Biochemist: The target is an archaeal thioredoxin domain-containing protein, possibly just one domain of it, and the binder is a nanobody.

Target sequence: MAQTEKVQELSNNGSFDKFILKGIALVDFYADWCMPCLIMAPIMEELSEKFKGRIKFGKLNVDEGSNLAQKYQVSSIPNMILFKNGQVIRRFVGSQSADDFEDKLRKFV

Starting nanobody: QLQLVESGGGLVQAGGSMRLSCAASRNVDFPRMGWHRQAPGKQRELVAKIVDGTTSYADSVKGRFTISRDNTKNTVYLQMNSLKVEDTAVYYCAAALVGNYKIYWGQGTQVTVSS

Backbone model:
Amino acid sequence: MAQTEKVQELSNNGSFDKFILKGIALVDFYADWCMPCLIMAPIMEELSEKFKGRIKFGKLNVDEGSNLAQKYQVSSIPNMILFKNGQVIRRFVGSQSADDFEDKLRKFV
Amino acid sequence: QLQLVESGGGLVQAGGSMRLSCAASRNVDFPRMGWHRQAPGKQRELVAKIVDGTTSYADSVKGRFTISRDNTKNTVYLQMNSLKVEDTAVYYCAAALVGNYKIYWGQGTQVTVSS
Repeated sequence: MAQTEKVQELSNNGSFDKFILKGIALVDFYADWCMPCLIMAPIMEELSEKFKGRIKFGKLNVDEGSNLAQKYQVSSIPNMILFKNGQVIRRFVGSQSADDFEDKLRKFV
Repeated sequence: QLQLVESGGGLVQAGGSMRLSCAASRNVDFPRMGWHRQAPGKQRELVAKIVDGTTSYADSVKGRFTISRDNTKNTVYLQMNSLKVEDTAVYYCAAALVGNYKIYWGQGTQVTVSS
């Protein structure tokens, strides 16, 4: 059965680079030991549905993708990075409320 | 200011043992401490981590490596037994600070396993 689009798990196997290459992508840099990250997860799923077709939503575990976290200078988490055609256009550091984050993201679509 | 300093690396023959240490320069709370490694020509990979007393290991080191920490000190250890040539890498300590989850990395220590 077709599902509501979920936040895609990315890794350093090329899936991250392909994901951010074209269009607008938001990547949630997280870890399973990070309580604020766990709180953000359902918010990211909710927003991924609201922005379906306009913003692609992905996530990257910093324990598994430490090279990518280093490349994009992720020094604390949660860290959500917005890409447009492969270029960083905005960073959102720390927890975000669903309403505030939605409002912020609408400015880029 | 807050720094992680690794020690204990060096040269060892295959089948041997080695213990790495990582000390934080300040006594602060780290809910997560761990070890990563980067072999020549490869990407950095997680080796072992300890999160609030719970340990986990990469499949390639399970049963041979043991992570531990001194809860009264800001120090984490990696005991490496039955070393293989494939374990040759720079080993990096990493820790996440309580509160803001800032991630600190050490400078790395070389481990070379000769046949």

Where is the site?

Structural biologist: It spans the target's loop residues N12, W33, C34, V62, D63 and V74 to I77, plus helical M35, P36, S66, N67 and Q70. All structures and outcomes here are computed, with no experimental confirmation. Nanobody numbering is sequential, not an antibody scheme, and every change is in the binder.

Biochemist: Binder V51 in CDR2 rests on target W33. In CDR3, N100 grazes target S76 and I77, while Y101 contacts target W33, C34, P36 and I77 and hydrogen-bonds to I77, backbone to backbone. Does V51L+N100D+Y101F impair binding?

Structural biologist: Yes, predicted binding is greatly impaired, so the start remains the running best. No reliable pose emerges, and I cannot separate the effects of added bulk, new charge and the missing hydroxyl.

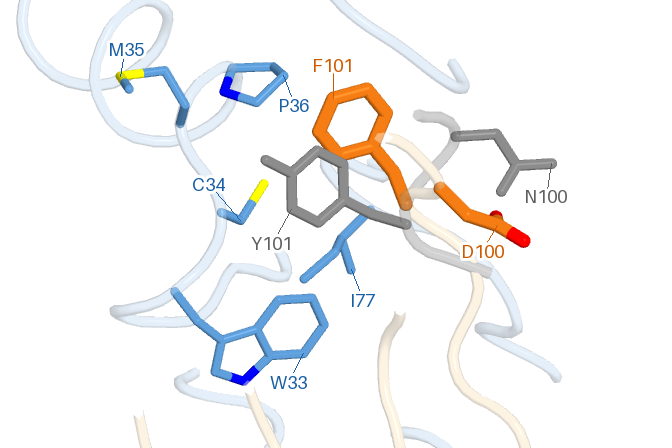
Y101F and N100D near target W33, P36 and I77, with old side chains gray, new ones orange and target residues blue. In every panel, a dashed line is a polar contact in that particular model; a bond that most other predictions lack is treated as absent in the text.

Biochemist: In CDR3, K102 brushes target S75 and S76, and I103 pairs its backbone with that of S75. Were the binder to carry V51E+K102Y+I103Q, again replacing the valine on target W33, how would it fare?

Structural biologist: Likely far worse than the running best, with no dependable placement. Making two hydrophobic side chains polar may contribute, though no change is isolated.

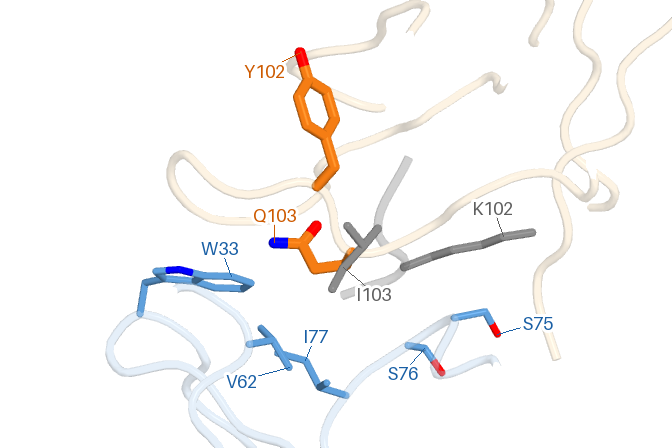
I103Q and K102Y near target W33, S75, S76 and I77.

Biochemist: R32 in CDR1 lies against target W33, as V51 and Y101 do, and forms a salt bridge with target D63. Would you expect R32K+V51L+Y101R to help engagement?

Structural biologist: No, it should hinder it severely, and the pose is uncertain. Lysine keeps the charge with less reach, while arginine puts charge where a ring met a nonpolar patch. Either could matter, as could the leucine.

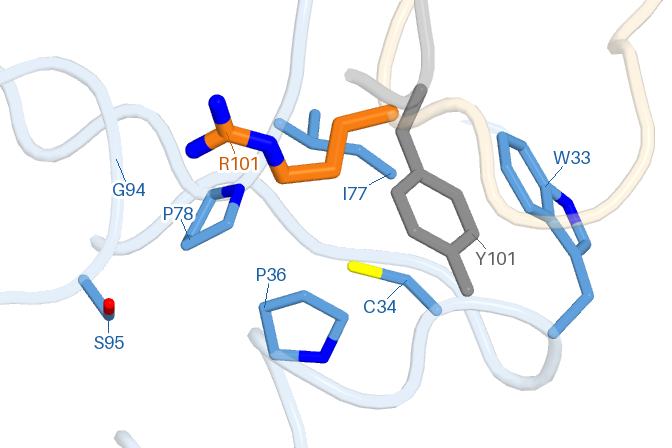
Y101R near target W33, C34, P36 and I77.

Biochemist: Verdict on R32Y alone, replacing the arginine that meets target W33 and D63?

Structural biologist: Strongly detrimental in the prediction. Tyrosine still lies against W33, but the salt bridge disappears, suggesting that ring contact cannot replace the charge pair.

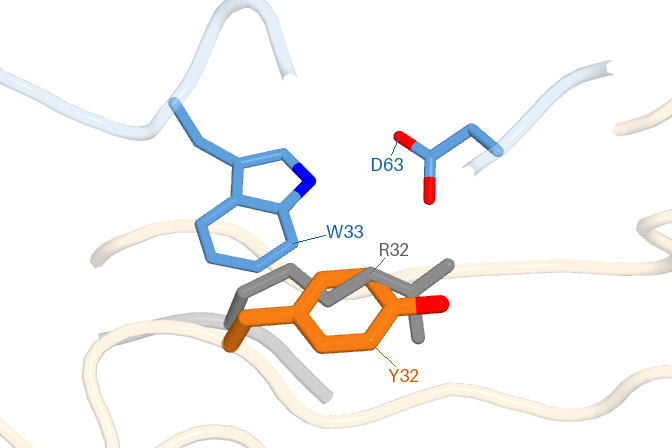
R32Y beside target W33 and D63.

Biochemist: K49 in CDR2 also forms a salt bridge with target D63. Does K49Y impair binding?

Structural biologist: Yes, predicted binding falls sharply, and the mutant has no trustworthy pose. Neutral tyrosine cannot pair charges with D63, and its bulk may also fit poorly.

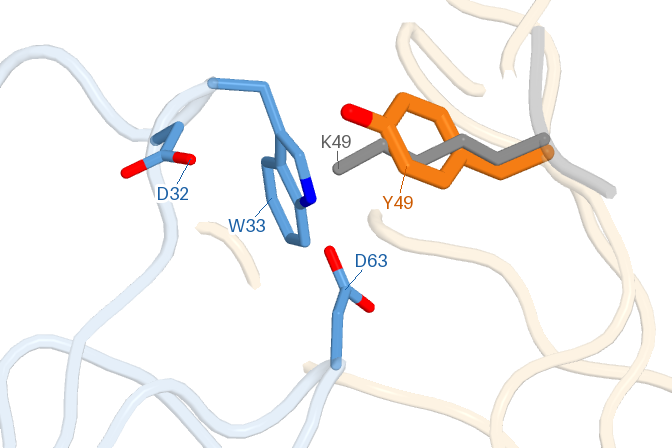
K49Y beside target D32, W33 and D63.

Biochemist: K102 only skims target S75 and S76. How would the binder fare with K102L?

Structural biologist: Likely far worse than the running best. It cannot be placed reliably, and the lysine's faint contacts don't explain so large a loss.

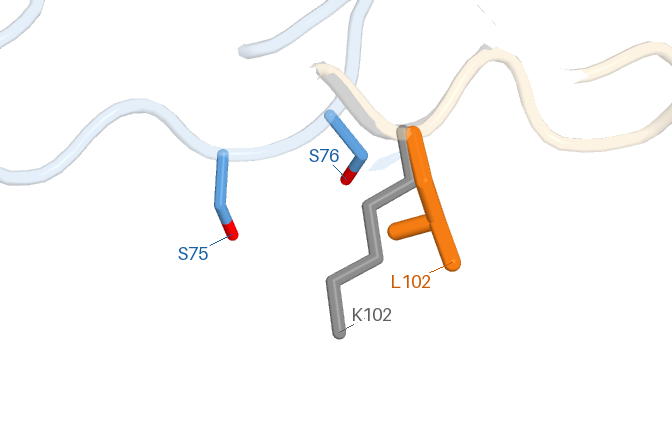
K102L beside target S75 and S76.

Biochemist: Would you expect K102Y, at that same light contact with the target's serines, to help?

Structural biologist: No, it should hinder engagement. The tyrosine settles against target S76, and binder I103 gains contact with target W33. Those additions leave the decline unexplained.

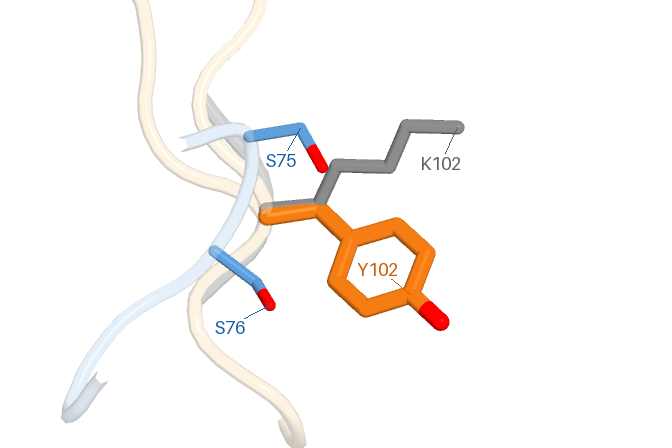
K102Y beside target S75 and S76.

Biochemist: Back to the arginine on target W33 and D63. Verdict on R32N?

Structural biologist: Predicted to be strongly detrimental, with no convincing pose. Asparagine is short and neutral, so polarity alone apparently cannot replace arginine's reach and charge.

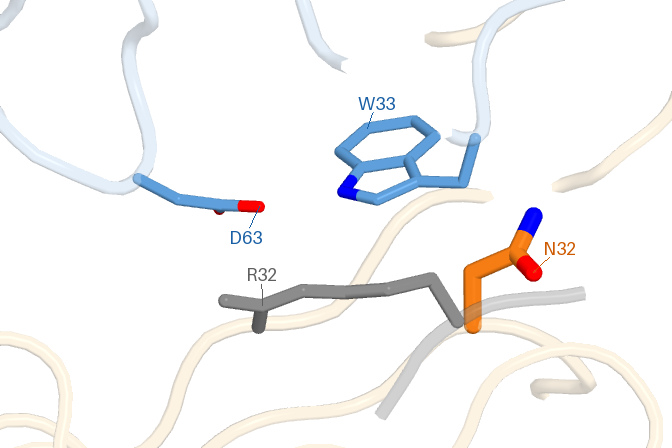
R32N beside target W33 and D63.

Biochemist: I103 hydrogen-bonds to target S75 through its backbone. Does I103N impair binding?

Structural biologist: Yes, modelled binding is badly impaired, and the placement becomes uncertain. Asparagine offers the same backbone groups, so the side chain probably matters too, perhaps because a hydrophobic one helps seat this stretch of CDR3.

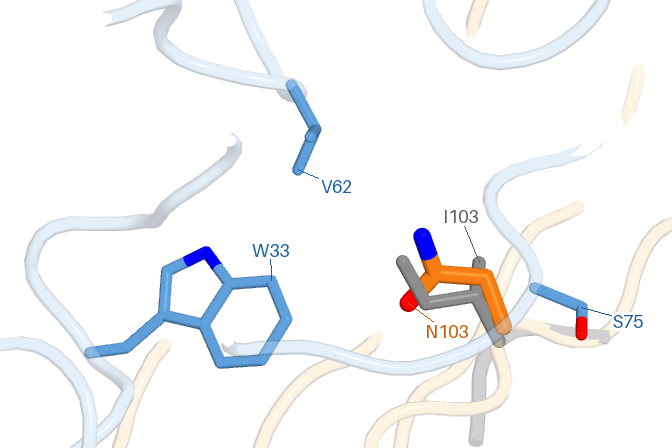
I103N, overlaid on the earlier pose, near target W33, V62 and S75.

Biochemist: R32Y+K49I+Y101V replaces both partners of target D63 and the ring covering target W33, C34, P36 and I77. How would that mutant fare?

Structural biologist: Likely far worse than the running best, still the starting design. No credible pose appears. R32Y was very damaging alone, so I cannot say what the other changes add.

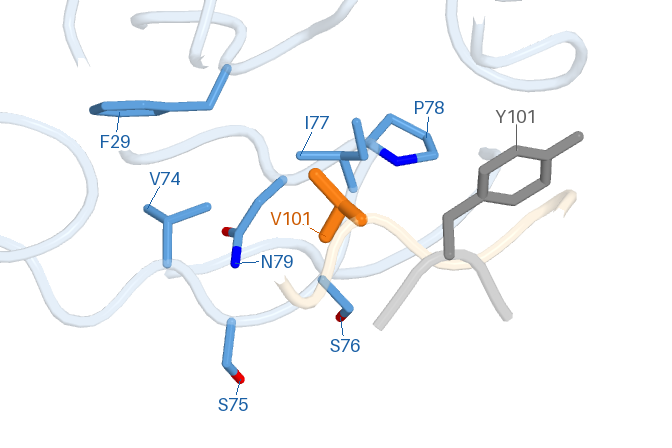
Y101V, overlaid on the earlier pose, near target S75, S76, I77 and P78.

Biochemist: Would you expect I103L, at the backbone link to target S75, to help?

Structural biologist: Yes, it should help, and this mutant becomes the running best. Leucine keeps the hydrogen bond and nestles against target S75 and I77, while binder framework R44 gains a backbone hydrogen bond to target N67. Leucine branches farther from the backbone than isoleucine, which plausibly fits the same hydrophobic bulk better to this loop.

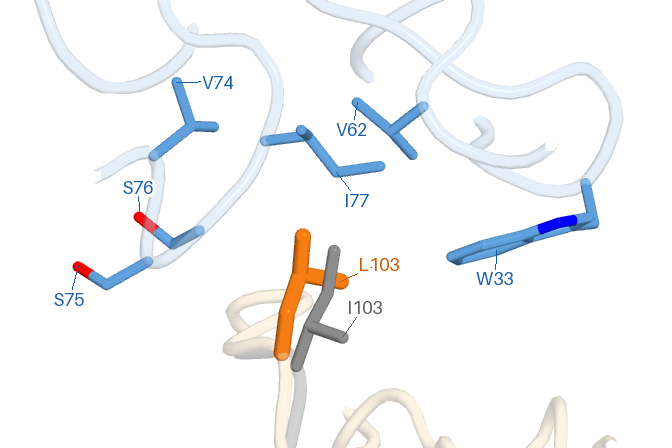
I103L near target W33, V62, S75 and I77.

Biochemist: With L103 carried forward, M33 in CDR1 and D52 in CDR2 make no consistent target contact, and K102 grazes target S75 and S76. Verdict on M33R+D52G+K102E?

Structural biologist: Detrimental, by prediction. Binder R33 and G52 still lack steady contacts, and E102 grazes the same serines. The contacts offer no explanation, though an effect on the nanobody's own loops is possible.

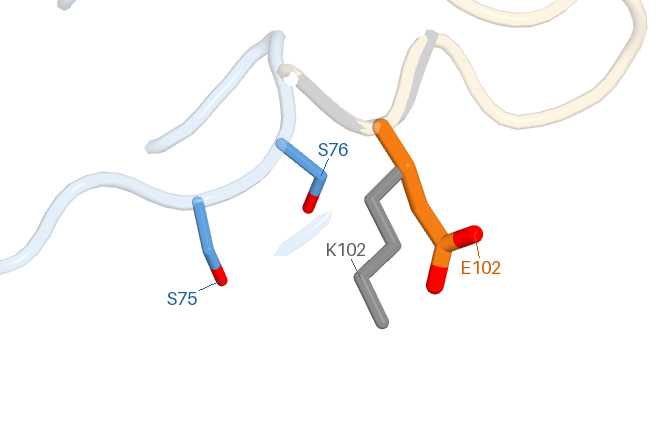
K102E beside target S75 and S76.

Biochemist: A96 in CDR3 touches target W33, R32 meets target W33 and D63, and N100 skims target S76 and I77. Does R32S+A96W+N100Y impair binding?

Structural biologist: Yes, predicted binding is impaired, and the pose shifts. S32 touches W33 and hydrogen-bonds to D63, W96 spreads over target W33, V62 and S75 to I77, and Y100 has no lasting contact. Binder P31, R44 and L46 gain contacts with target W33, Q70 and S66, respectively, but binder Q43 leaves target N12 and R44 loses its bond to N67. The added packing apparently fails to repay the lost salt bridge and hydrogen bonds.

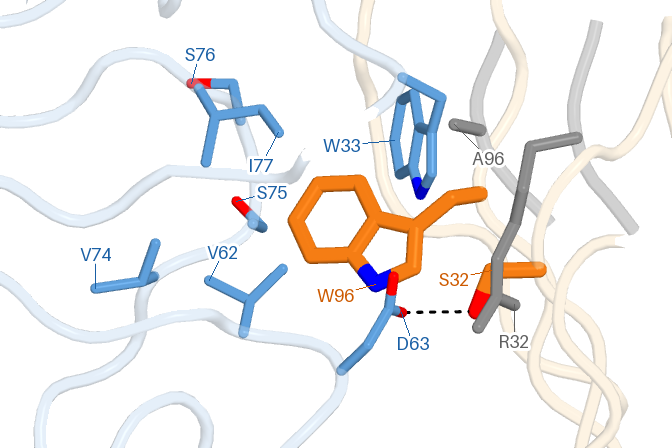
A96W and R32S near target W33, V62, D63 and I77.

Biochemist: Were the binder to carry R32W, replacing the arginine against target W33 and D63, how would it fare?

Structural biologist: Likely far worse than the running best. Like tyrosine, tryptophan keeps the W33 contact but loses D63, again pointing to the salt bridge.

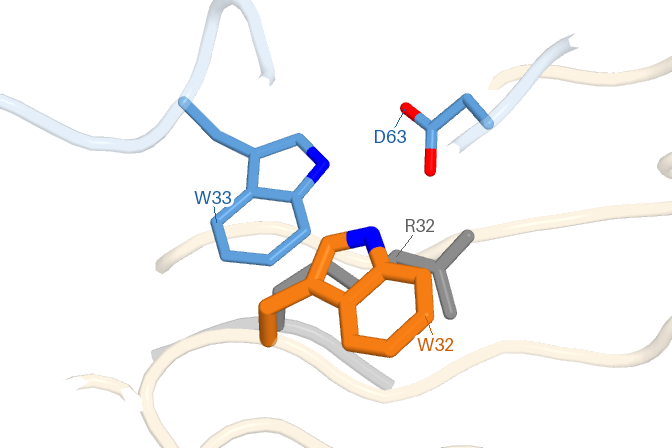
R32W beside target W33 and D63.

Biochemist: K49 pairs with target D63, A96 touches target W33, and Y101 covers the neighboring patch while bonding to target I77. Would you expect K49R+A96V+Y101P to help?

Structural biologist: No, it should greatly hinder engagement, and no reliable pose remains. Proline is a plausible culprit, lacking both the aromatic ring and a backbone NH to donate a hydrogen bond, but it isn't tested alone.

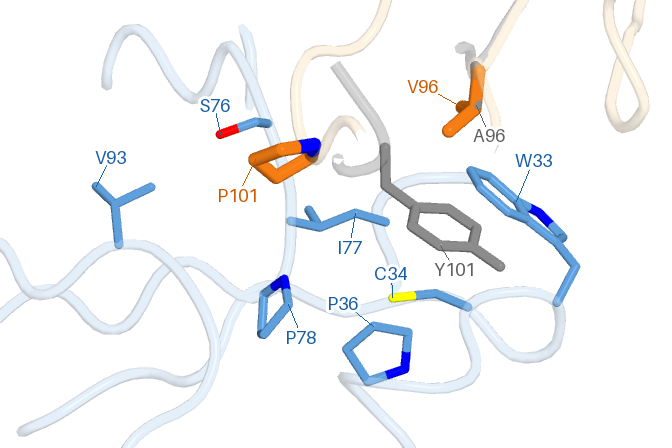
Y101P and A96V, overlaid on the earlier pose, near target W33, P36 and I77.

Biochemist: P31 in CDR1 and G53 in CDR2 have no stable target contact, and K102 brushes target S75 and S76. Verdict on P31I+G53T+K102E?

Structural biologist: Predicted to be beneficial, so all three changes join L103 in the running best. I31 now leans on target W33, and binder framework W105 gains contact with target Q70. T53 makes no steady contact, and E102 still only brushes the serines. Extra hydrophobic cover for W33 is a reasonable explanation, but no single change can take credit, and K102E also appears in a mutant that fares worse.

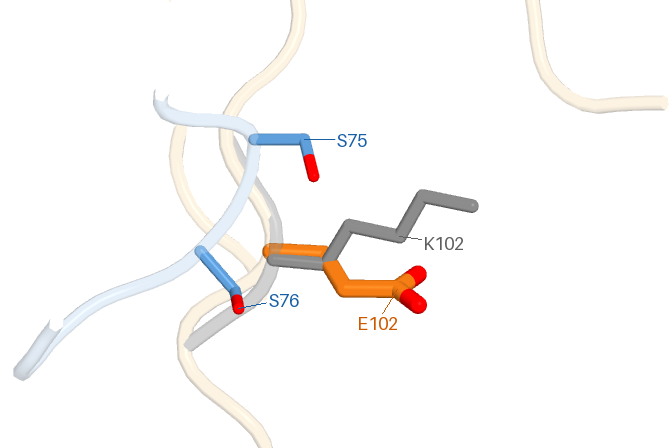
K102E beside target S75 and S76.

Biochemist: R32 and A96 touch target W33, R32 also pairs with target D63, and L103 sits against target S75 and I77. Does R32F+A96Y+L103Y impair binding?

Structural biologist: Yes, predicted binding drops steeply. All three rings contact W33. Y96 also touches I77 and hydrogen-bonds to its backbone, while Y103 keeps the S75 bond and reaches target V62. Binder L46 meets D63, but the salt bridge from position 32 is gone, I31 loses W33, and Y101 loses target W33 and C34. The new rings may crowd out existing partners, compounding the lost charge.

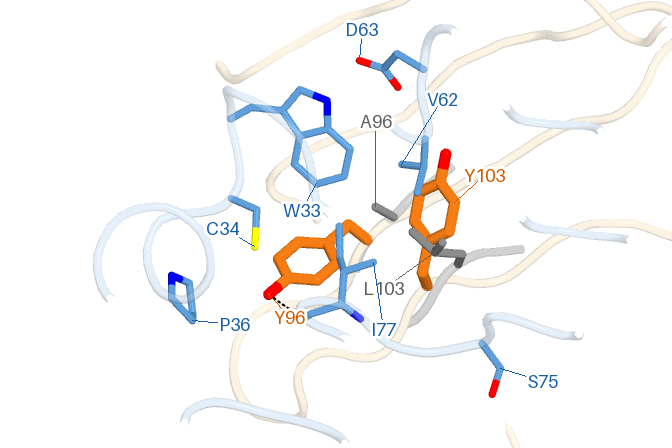
L103Y and A96Y near target W33, V62, S75 and I77.

Biochemist: I31 leans on target W33, E102 skims target S75 and S76, and L103 contacts target S75 and I77. How would the binder fare with I31P+E102K+L103I?

Structural biologist: Likely far worse than the running best. P31 lets go of W33. I103 keeps its backbone bond and touches W33, but loses leucine's fit against S75 and I77. Binder W105 loses target Q70, although R44 gains a hydrogen bond to target S66. This is the starting sequence except for T53, which suggests the three reverted positions matter as a group.

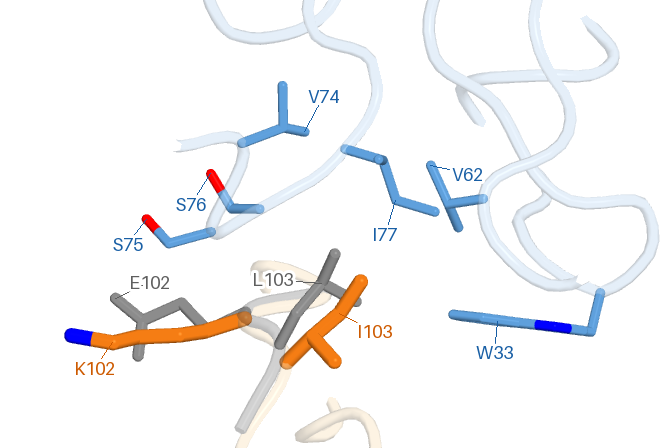
L103I and E102K near target W33, S75, S76 and I77.

Biochemist: A96 touches target W33, N100 grazes target S76 and I77, and L103 fits against target S75 and I77. Would you expect A96V+N100V+L103A to help?

Structural biologist: No, it should hinder engagement severely. Both valines keep the earlier contacts, whereas A103 retains only the backbone bond to S75. Binder H36 and W105 also lose target D63 and Q70, respectively. Trimming the leucine is a likely contributor, though the valines cannot be cleared.

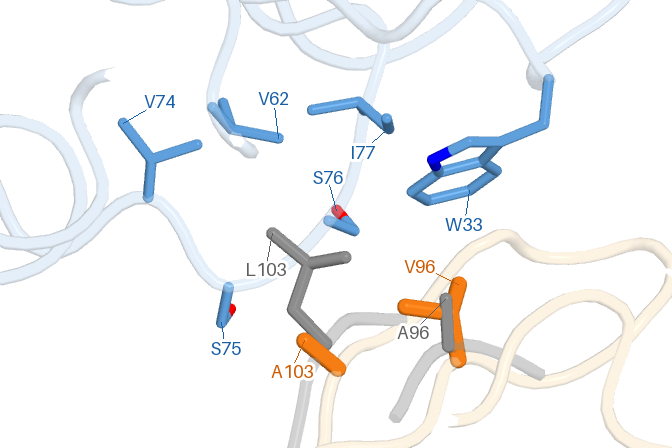
L103A and A96V near target W33, V62, S75 and I77.

Biochemist: Which design is best overall?

Structural biologist: The one carrying P31I+G53T+K102E+I103L. It is predicted to be far better than the start, with a confidently modelled interface.

Its sequence: QLQLVESGGGLVQAGGSMRLSCAASRNVDFIRMGWHRQAPGKQRELVAKIVDTTTSYADSVKGRFTISRDNTKNTVYLQMNSLKVEDTAVYYCAAALVGNYELYWGQGTQVTVSS

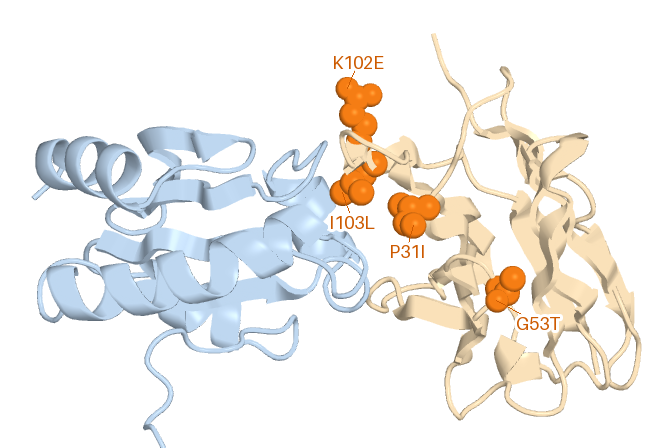
The final complex, with the target pale blue, the binder pale orange and side chains that differ from the start as orange spheres.

Biochemist: What does this target want from a binder?

Structural biologist: The predictions favor long, positive side chains at binder positions 32 and 49, facing target D63. They favor nonpolar cover for target W33, supplied by binder I31, V51, A96 and Y101 alongside R32. Y101 also spans target C34, P36 and I77, although it is only ever replaced together with other residues.

In CDR3, the backbones at positions 101 and 103 pair with target I77 and S75, and leucine is the best side chain tried at 103. The framework completes the modelled interface, with binder H36 on target D63, Q43 on target N12, R44 bonding to target N67 and Q70, and W105 on target S66 and Q70.

The predictions disfavor trading either salt bridge for a neutral residue, putting a polar or probably a very small side chain at 103, and placing leucine or tyrosine at 102. They also caution against piling aromatic rings around target W33 at the expense of the charge pairing with D63.